Side-chain changes in an antibody Fv directed at UPF0235 protein DIU54_10785

The target was the bacterial UPF0235 protein DIU54_10785, or a domain of it. Its site combined a charged, largely helical stretch with neighbouring strands and loops.

Target sequence: MADGIRPVDGGVRIDVRVTPRASRTAVEGVREGRLLVRVTAPPVDRAANDAVVEALADFFDTPRRHVRIVAGEKGRSKTIEITGLSADAAAARIARG

Starting Fv: VH: EVQLVQSGPELKKPGASVKVSCKASGYTFEVAITNWVRQAPGQGLEWMGWILPSNGRSTYADDFKGRFVFSLDTSVSTAYLQISSLKAEDTAVYYCERDPYFDNWGQGTLVTVSS VL: DIQVTQSPSSLSASVGDRVTITCITSTDTRKRVNWYQQKPGKVPKLLISGASNLQPGVPSRFSGSGSGTDFTLTISSLQPEDVATYYCLQDKSDIDTFGQGTKVEIK

Predicted structure:
């Protein structure tokens, strides 16, 4: 069990660290208990948050509406909940890179 | 065991309103999206939209913006579909559905609109 | 909205035949297409999720393939209990879209 990936009823919660204004969008590996997510969007209002949601939905191959920020909406350290994805499947996907 | 139990059939006149209920059990209602799907007699499935109980956010397909309203009561784990100003073409079976991962459908509610 | 075109609209085949149903989306959905079965008088049932993931309890004669815009549901050997209407659904965006359905009958 990797820190920052935990099951919840009907899904998974994942702790992430966001780097806004990156040169490209990427979902990288886990460092210090957080999944590293890079987005090109600026760190203003909802722009970075929307980009994180889209990047994670693409990475985990899940409907966009299943991906929600449940904590840390205003910071770079966020908790994401993904409905319909198991913690084991999330960990396996992250491990494949 | 996950169940979605819908209210019974409705017979309405044009211009009236109807409220279909969808009572959920066997899962944490607050964290799962509820979809609404319409099927007119002899026709295909038509996705209407969804609602998320945790924050009440809804999204509607274009054809369902206006007279169709999703709502919920988390204290009784129930989602609602309200249709106002009913028209004959609203005659259909209306389904609630827990998102595809779990694939749980209500039994459907027939709404018949006729003079 | 992402448009979904399903073909054929109906087909008739013999028991044991291989049946192929196609679903084309107007934009790249990666693998965000699902397949449902609706038997007469019944609620829909999910067969395949994410283009190719067979759901628990679904017979292995059902399979799904494709990515991007072109998707296929295959029944390798049609059985009498497979008489149903089949729907694809794209769920890539916040707005889902069903195909119009394919009615499958036995000759």
């Amino acid at each position: 069990m990797a820190d920052g990936i935990r099951p919840v009823d009907g899904g998974v919660r994942i702790d992430v660290r966001v780097t806004p204004r990156a040169s490209r969008t990427a979902v990288e590996g886990v460092r210090e208990g957080r999944l590293l997510v890079r987005v090109t969007a600026p760190p203003v209002d909802r722009a970075a948050n929307d980009a994180v949601v889209e990047a994670l939905a693409d990475f985990f191959d899940t409907p966009r509406r299943h991906v929600r920020i449940v904590a840390g909406e205003k910071g770079r350290s966020k908790t994401i909940e993904i409905t319909g994805l198991s913690a084991d499947a999330a960990a396996a996907r992250i491990a494949r890179g | 065991e996950v169940q979605l139990v819908q209210s019974g059939p409705e017979l309405k006149k044009p211009g009236a309103s109807v409220k279909v209920s969808c009572k959920a059990s066997g899962y944490t209602f607050e964290v799962a999206i509820t979809n609404w799907v319409r099927q007119a007699p002899g026709q295909g499935l038509e996705w209407m939209g969804w609602i998320l109980p945790s924050n009440g956010r809804s999204t509607y397909a274009d054809d369902f913006k206006g007279r169709f309203v999703f709502s919920l009561d988390t204290s009784v784990s129930t989602a609602y579909l309200q249709i106002s100003s009913l028209k004959a073409e609203d005659t259909a079976v209306y389904y609630c559905e827990r998102d595809p991962y779990f694939d749980n459908w209500g039994q459907g509610t027939l709404v018949t609109v006729s003079s | 909205d992402i448009q979904v075109t399903q073909s054929p609209s109906s087909l008739s085949a013999s028991v044991g035949d291989r049946v192929t149903i196609t679903c084309i989306t107007s934009t790249d959905t990666r693998k965000r297409v699902n397949w449902y079965q609706q038997k007469p008088g019944k609620v829909p049932k999910l067969l395949i999720s994410g283009a190719s993931n067979l759901q628990p309890g679904v017979p292995s004669r059902f399979s799904g393939s494709g990515s991007g815009t072109d998707f296929t549901l295959t029944i390798s050997s049609l059985q009498p209990e497979d008489v149903a209407t089949y729907y694809c659904l794209q769920d890539k965006s916040d707005i889902d879209t069903f195909g119009q359905g394919t009615k499958v009958e036995i000759k």

All structures and binding outcomes described here came from computation, and none was measured. Numbering is sequential along each chain; antibody residues are marked heavy or light, and unmarked residues belong to the target.

At the start, Arg65 lay against heavy Ile33 and heavy Trp50 and formed a salt bridge with light Asp96. Heavy Asp99 hydrogen-bonded to His66, light Arg32 paired with Asp61, and heavy Leu52 rested on Arg68.

The first candidate, heavy D99I + light D96L, was far less likely to bind, by the model. Hydrocarbon side chains replaced the acidic partners of His66 and Arg65, and no reliable pose emerged. This basic patch probably needed polar partners.

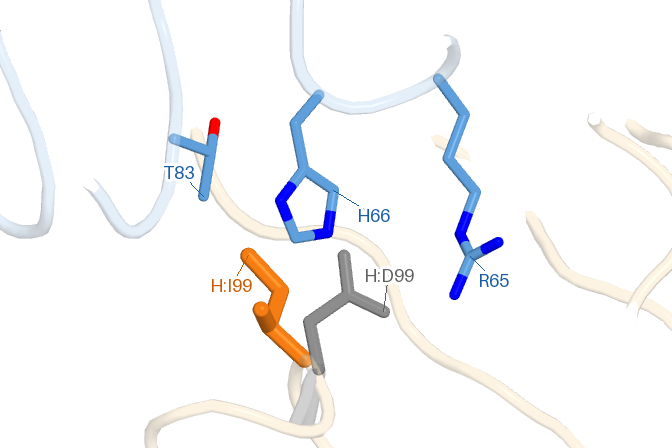
Heavy D99I overlaid on the earlier pose near Arg65, His66 and Thr83, with the old side chain gray, the new orange and target residues blue. Dashes in these pictures mark polar contacts in a single prediction; the discussion ignores those that don't recur across predictions.

Light R32M + S93Q also made predicted binding far less likely. Light Arg32 had engaged both the carboxylate and backbone of Asp61 while lying along Thr62 and Pro63, whereas light Ser93 had only grazed Arg65. Methionine cannot form that salt bridge, which may explain why the complex could not be placed confidently.

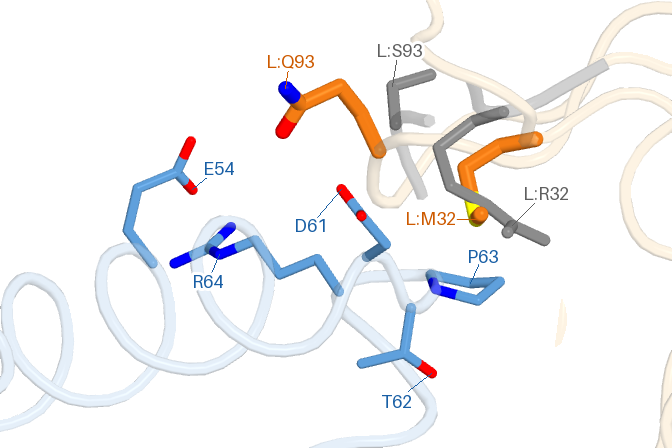
Light R32M + S93Q beside Glu54 and Asp61 through Arg64.

With heavy S54K + light R30L + S93I + D94L, the model judged binding much less likely. Heavy Ser54 had no stable contact, and the light residues had only brushed Asp58, Asp61, Arg64 or Arg65. Such marginal contacts did not explain the loss of a reliable pose, although hydrophobic groups may have suited this charged rim poorly.

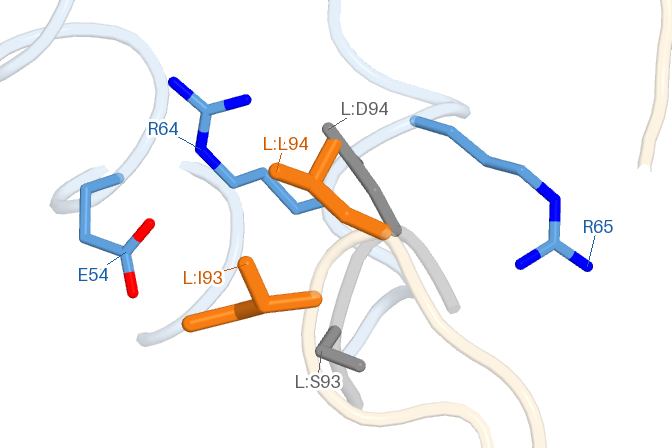
Light D94L + S93I overlaid on the earlier pose near Glu54, Arg64 and Arg65.

Heavy Y27L + I33L + S54D + D99P sharply lowered the modelled likelihood of binding and left the pose uncertain. Proline could not supply the side-chain hydrogen bond to His66, and leucine at heavy 33 may have fitted Arg65 differently, but no single change could be blamed.

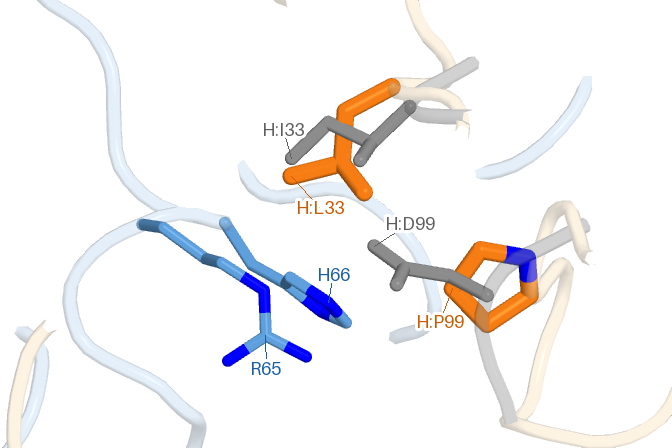
Heavy D99P + I33L beside Arg65 and His66.

Heavy T28K + L52F was more likely to bind, by the model, and became the current lead. Phenylalanine kept the contact with Arg68, perhaps offering its guanidinium group a better surface than leucine had. The gain came although heavy Lys28 lost threonine's hydrogen bonds to Asp9 and heavy Phe102 left Gly10; neither change was tested alone.

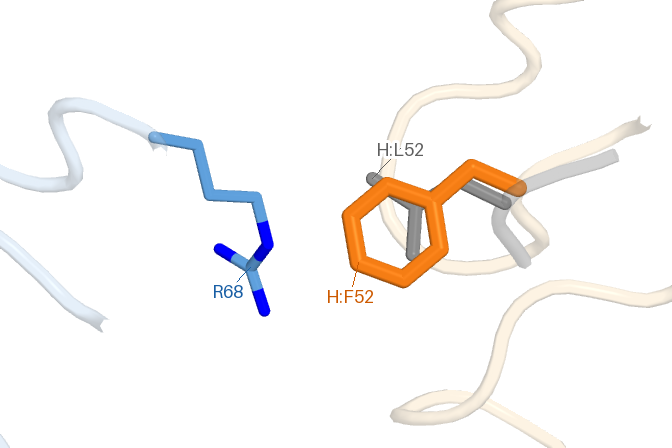
Heavy L52F beside Arg68.

Adding heavy I33F + light S93Y made binding more likely in the model, and both changes were carried forward. Heavy Phe33 reached beyond Arg65 to His66 and Thr83, suggesting that the ring filled space left by isoleucine. Light Tyr93 made a backbone hydrogen bond with Arg65. Elsewhere, heavy Val31 settled against Asp9 and Gly10 and light Lys92 paired with Asp58, although heavy Asp99 lost its packing against His66.

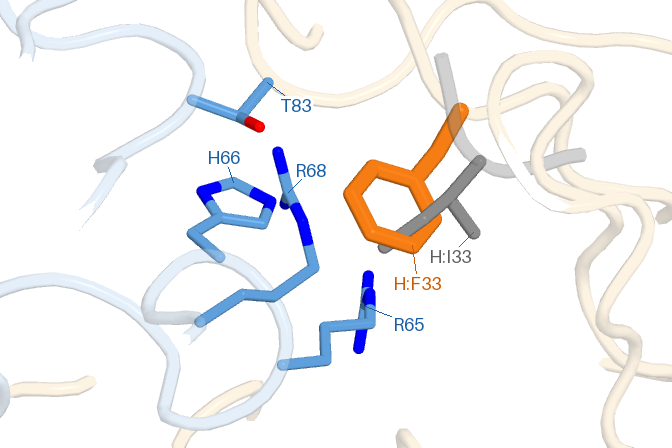
Heavy I33F among Arg65, His66, Arg68 and Thr83.

Against this lead, heavy F52Q + light D91Y was predicted to be far less likely to bind. The ring on Arg68 was removed, and a bulky tyrosine replaced the small aspartate against Pro63. Either lost packing or crowding was plausible, but there was no dependable pose to distinguish them.

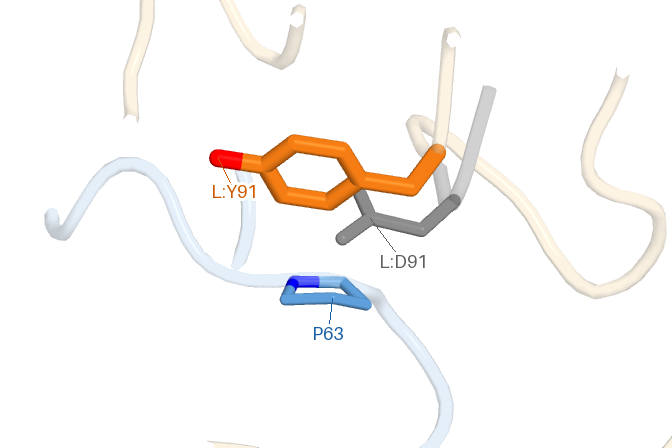
Light D91Y beside Pro63.

Light R30E + R32V left the Fv much less likely to bind, by the model. In the current lead, these arginines formed salt bridges with Asp58 and Asp61, respectively. Glutamate presumably repelled this acidic edge, while valine lacked both reach and charge, and no convincing pose remained.

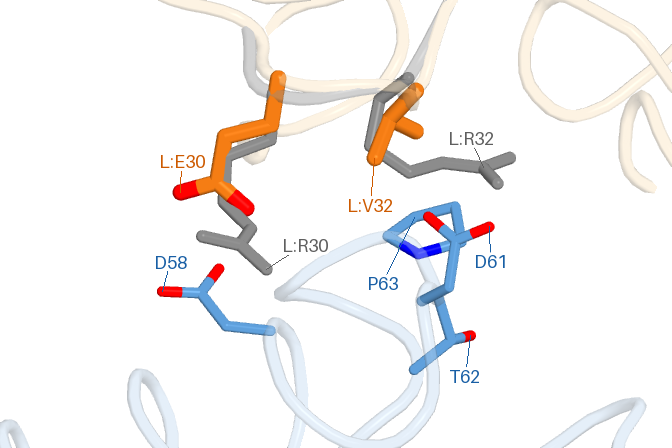
Light R30E + R32V overlaid on the earlier pose near Asp58, Asp61, Thr62 and Pro63.

For heavy Y101K + light K92N, the computed likelihood of binding fell steeply. Light Lys92 had bridged to Glu54 and Asp58 and shared a backbone hydrogen bond with Arg64; asparagine merely skimmed Pro63 and Arg64. Heavy 101 lost only a faint contact with Gly84, so the missing salt bridges seemed the likelier cause.

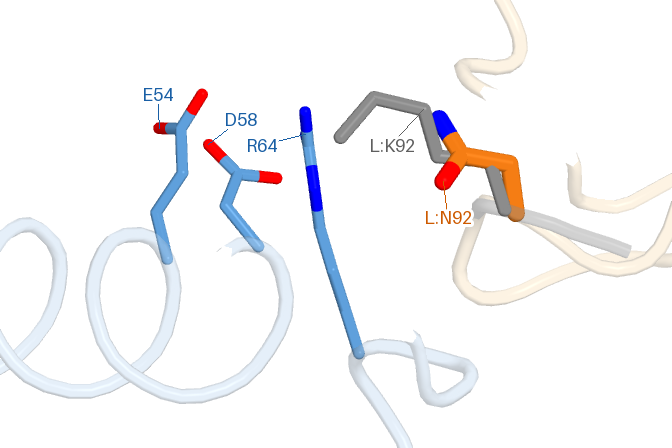
Light K92N beside Glu54, Asp58 and Arg64.

The candidate heavy F33Y + P100S + light K31H + K92D was far less likely to bind in the model and had no reliable pose. It reversed the charge facing Glu54 and Asp58, and altered both heavy residues that lay against His66 and Thr83. Repulsion and disturbed packing could each have contributed, while light Lys31 had scarcely met Asp61.

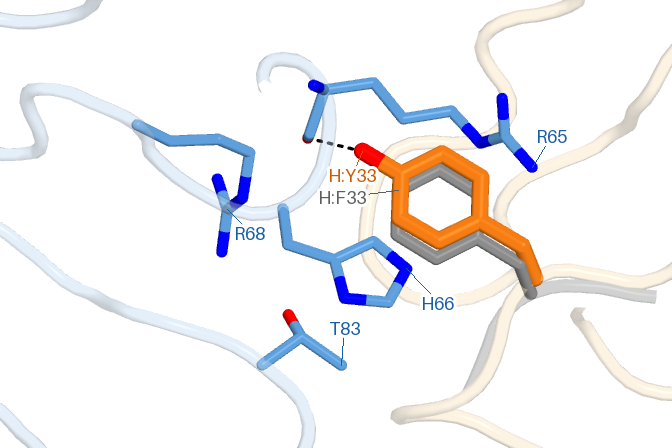
Heavy F33Y among Arg65, His66, Arg68 and Thr83.

The model rated heavy F33N + Y101W less likely to bind than the current lead. Tryptophan gained packing against Pro63 and Gly84, but asparagine hardly reached Arg65 and His66 and lost Thr83. The added surface apparently did not compensate for the missing ring at heavy 33.

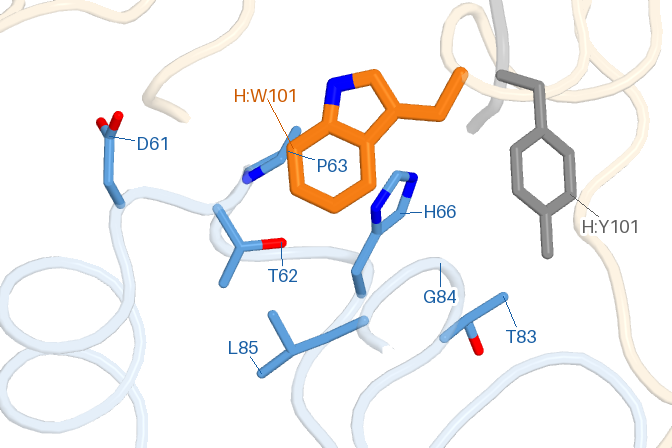
Heavy Y101W near Pro63, His66, Thr83 and Gly84.

Binding became far less likely, by the model, with heavy F52P + light R32N. Proline lost Arg68, and asparagine retained the hydrogen bond to the Asp61 backbone and the packing against Thr62 and Pro63, but not the salt bridge. Heavy Lys28 and heavy Val31 also lost contacts with Asp9. Light Arg30 picked up a bridge to Asp61, evidently without offsetting these losses.

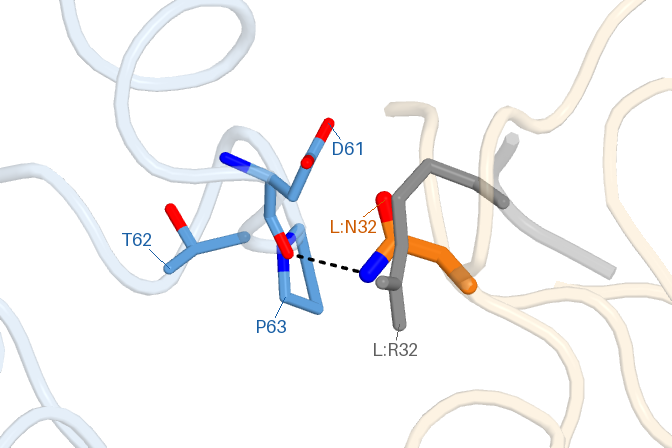
Light R32N beside Asp61, Thr62 and Pro63.

Heavy F33I + D99S + Y101D + light R32K was computed to be much less likely to bind, with no trustworthy pose. It removed both the ring and the carboxylate engaging Arg65 and His66, and put an acid near Gly84. Lysine preserved the charge facing Asp61, but the accompanying changes obscured whether it could replace arginine.

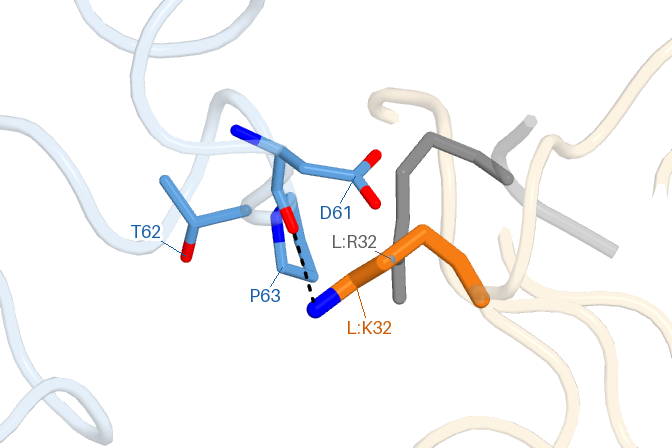
Light R32K beside Asp61, Thr62 and Pro63.

Heavy V31N + P53I + D99E + light N53T was more likely to bind, by the model, and became the current lead. Where valine had only packed, the amide-bearing heavy Asn31 hydrogen-bonded to Arg68, Thr83 and the backbone of Asp9 and Gly10. The longer heavy Glu99 kept the bonds to Arg65 and His66 and added packing against the latter. Heavy Lys28 lost its salt bridge with Asp9, and neither chain's residue 53 made steady contact. The contacts thus pointed to heavy 31 and 99, without isolating either.

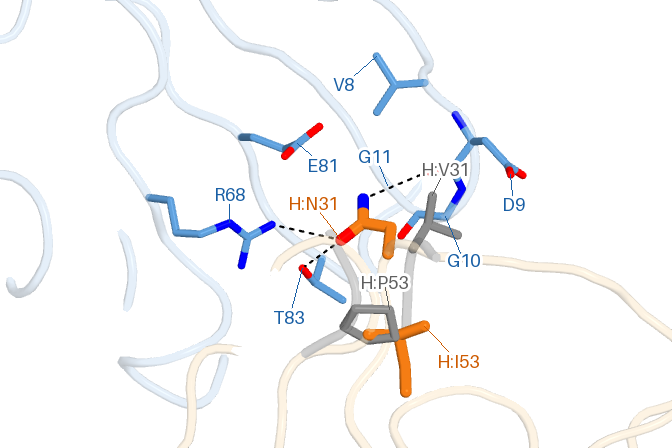
Heavy V31N + P53I with Asp9, Gly10, Arg68 and Thr83.

Heavy F29S + light K92R left the predicted likelihood of binding about the same and was not retained. Serine gained a hydrogen bond to Asp9, and arginine bridged to Glu54 as well as Asp58, while heavy Glu99 lost packing against His66. Either basic residue therefore seemed acceptable at light 92.

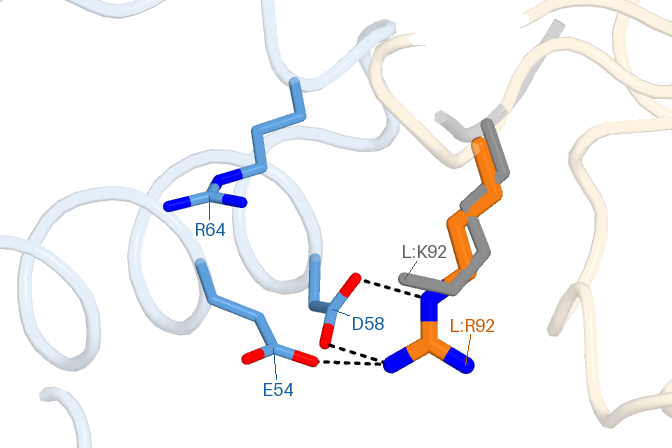
Light K92R beside Glu54, Asp58 and Arg64.

Heavy F52L + E99D, which restored two starting residues, made modelled binding far less likely. Leucine still met Arg68, and aspartate still bonded to Arg65 and His66, but its packing against His66 lapsed. Heavy Asn31 also lost hydrogen bonds to Gly10, Arg68 and Thr83, suggesting that one or both larger side chains had supported that network.

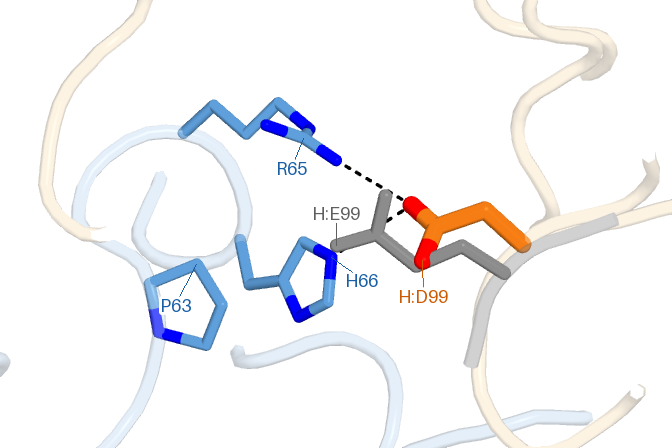
Heavy E99D beside Pro63, Arg65 and His66.

The best design overall carried heavy T28K + V31N + I33F + L52F + P53I + D99E + light N53T + S93Y. By the model, it was far more likely to bind than the starting Fv, and its interface was predicted with confidence.

Final Fv: VH: EVQLVQSGPELKKPGASVKVSCKASGYKFENAFTNWVRQAPGQGLEWMGWIFISNGRSTYADDFKGRFVFSLDTSVSTAYLQISSLKAEDTAVYYCEREPYFDNWGQGTLVTVSS VL: DIQVTQSPSSLSASVGDRVTITCITSTDTRKRVNWYQQKPGKVPKLLISGASTLQPGVPSRFSGSGSGTDFTLTISSLQPEDVATYYCLQDKYDIDTFGQGTKVEIK

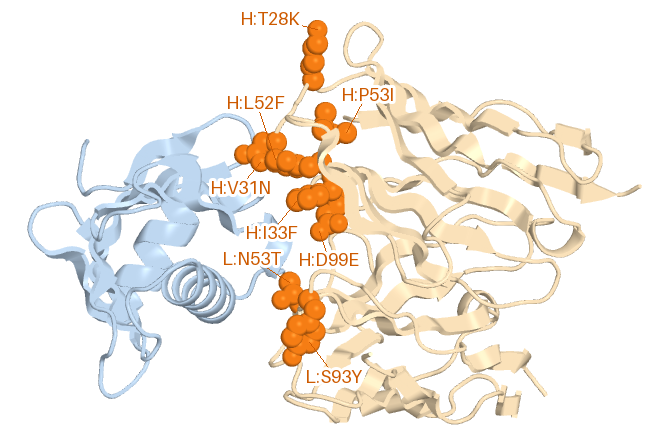
The final complex, with the target pale blue, the binder pale orange and side chains differing from the start as orange spheres.

Taken together, the predictions favored a binder that matched both charged faces of the site. Arg65 and His66 called for acids at heavy 99, probably glutamate, and light 96, surrounded by packing from heavy Phe33, heavy Trp50 and heavy Pro100. The acidic edge of Glu54, Asp58 and Asp61 suited arginines at light 30 and 32 and lysine or arginine at light 92. Around Arg68, the preferred combination was phenylalanine at heavy 52 and a hydrogen-bonding asparagine at heavy 31. Although changes were always tested in groups, the predictions argued against neutralising or reversing these charges, removing the rings at heavy 33 and 52, or making the light-chain rim broadly aliphatic.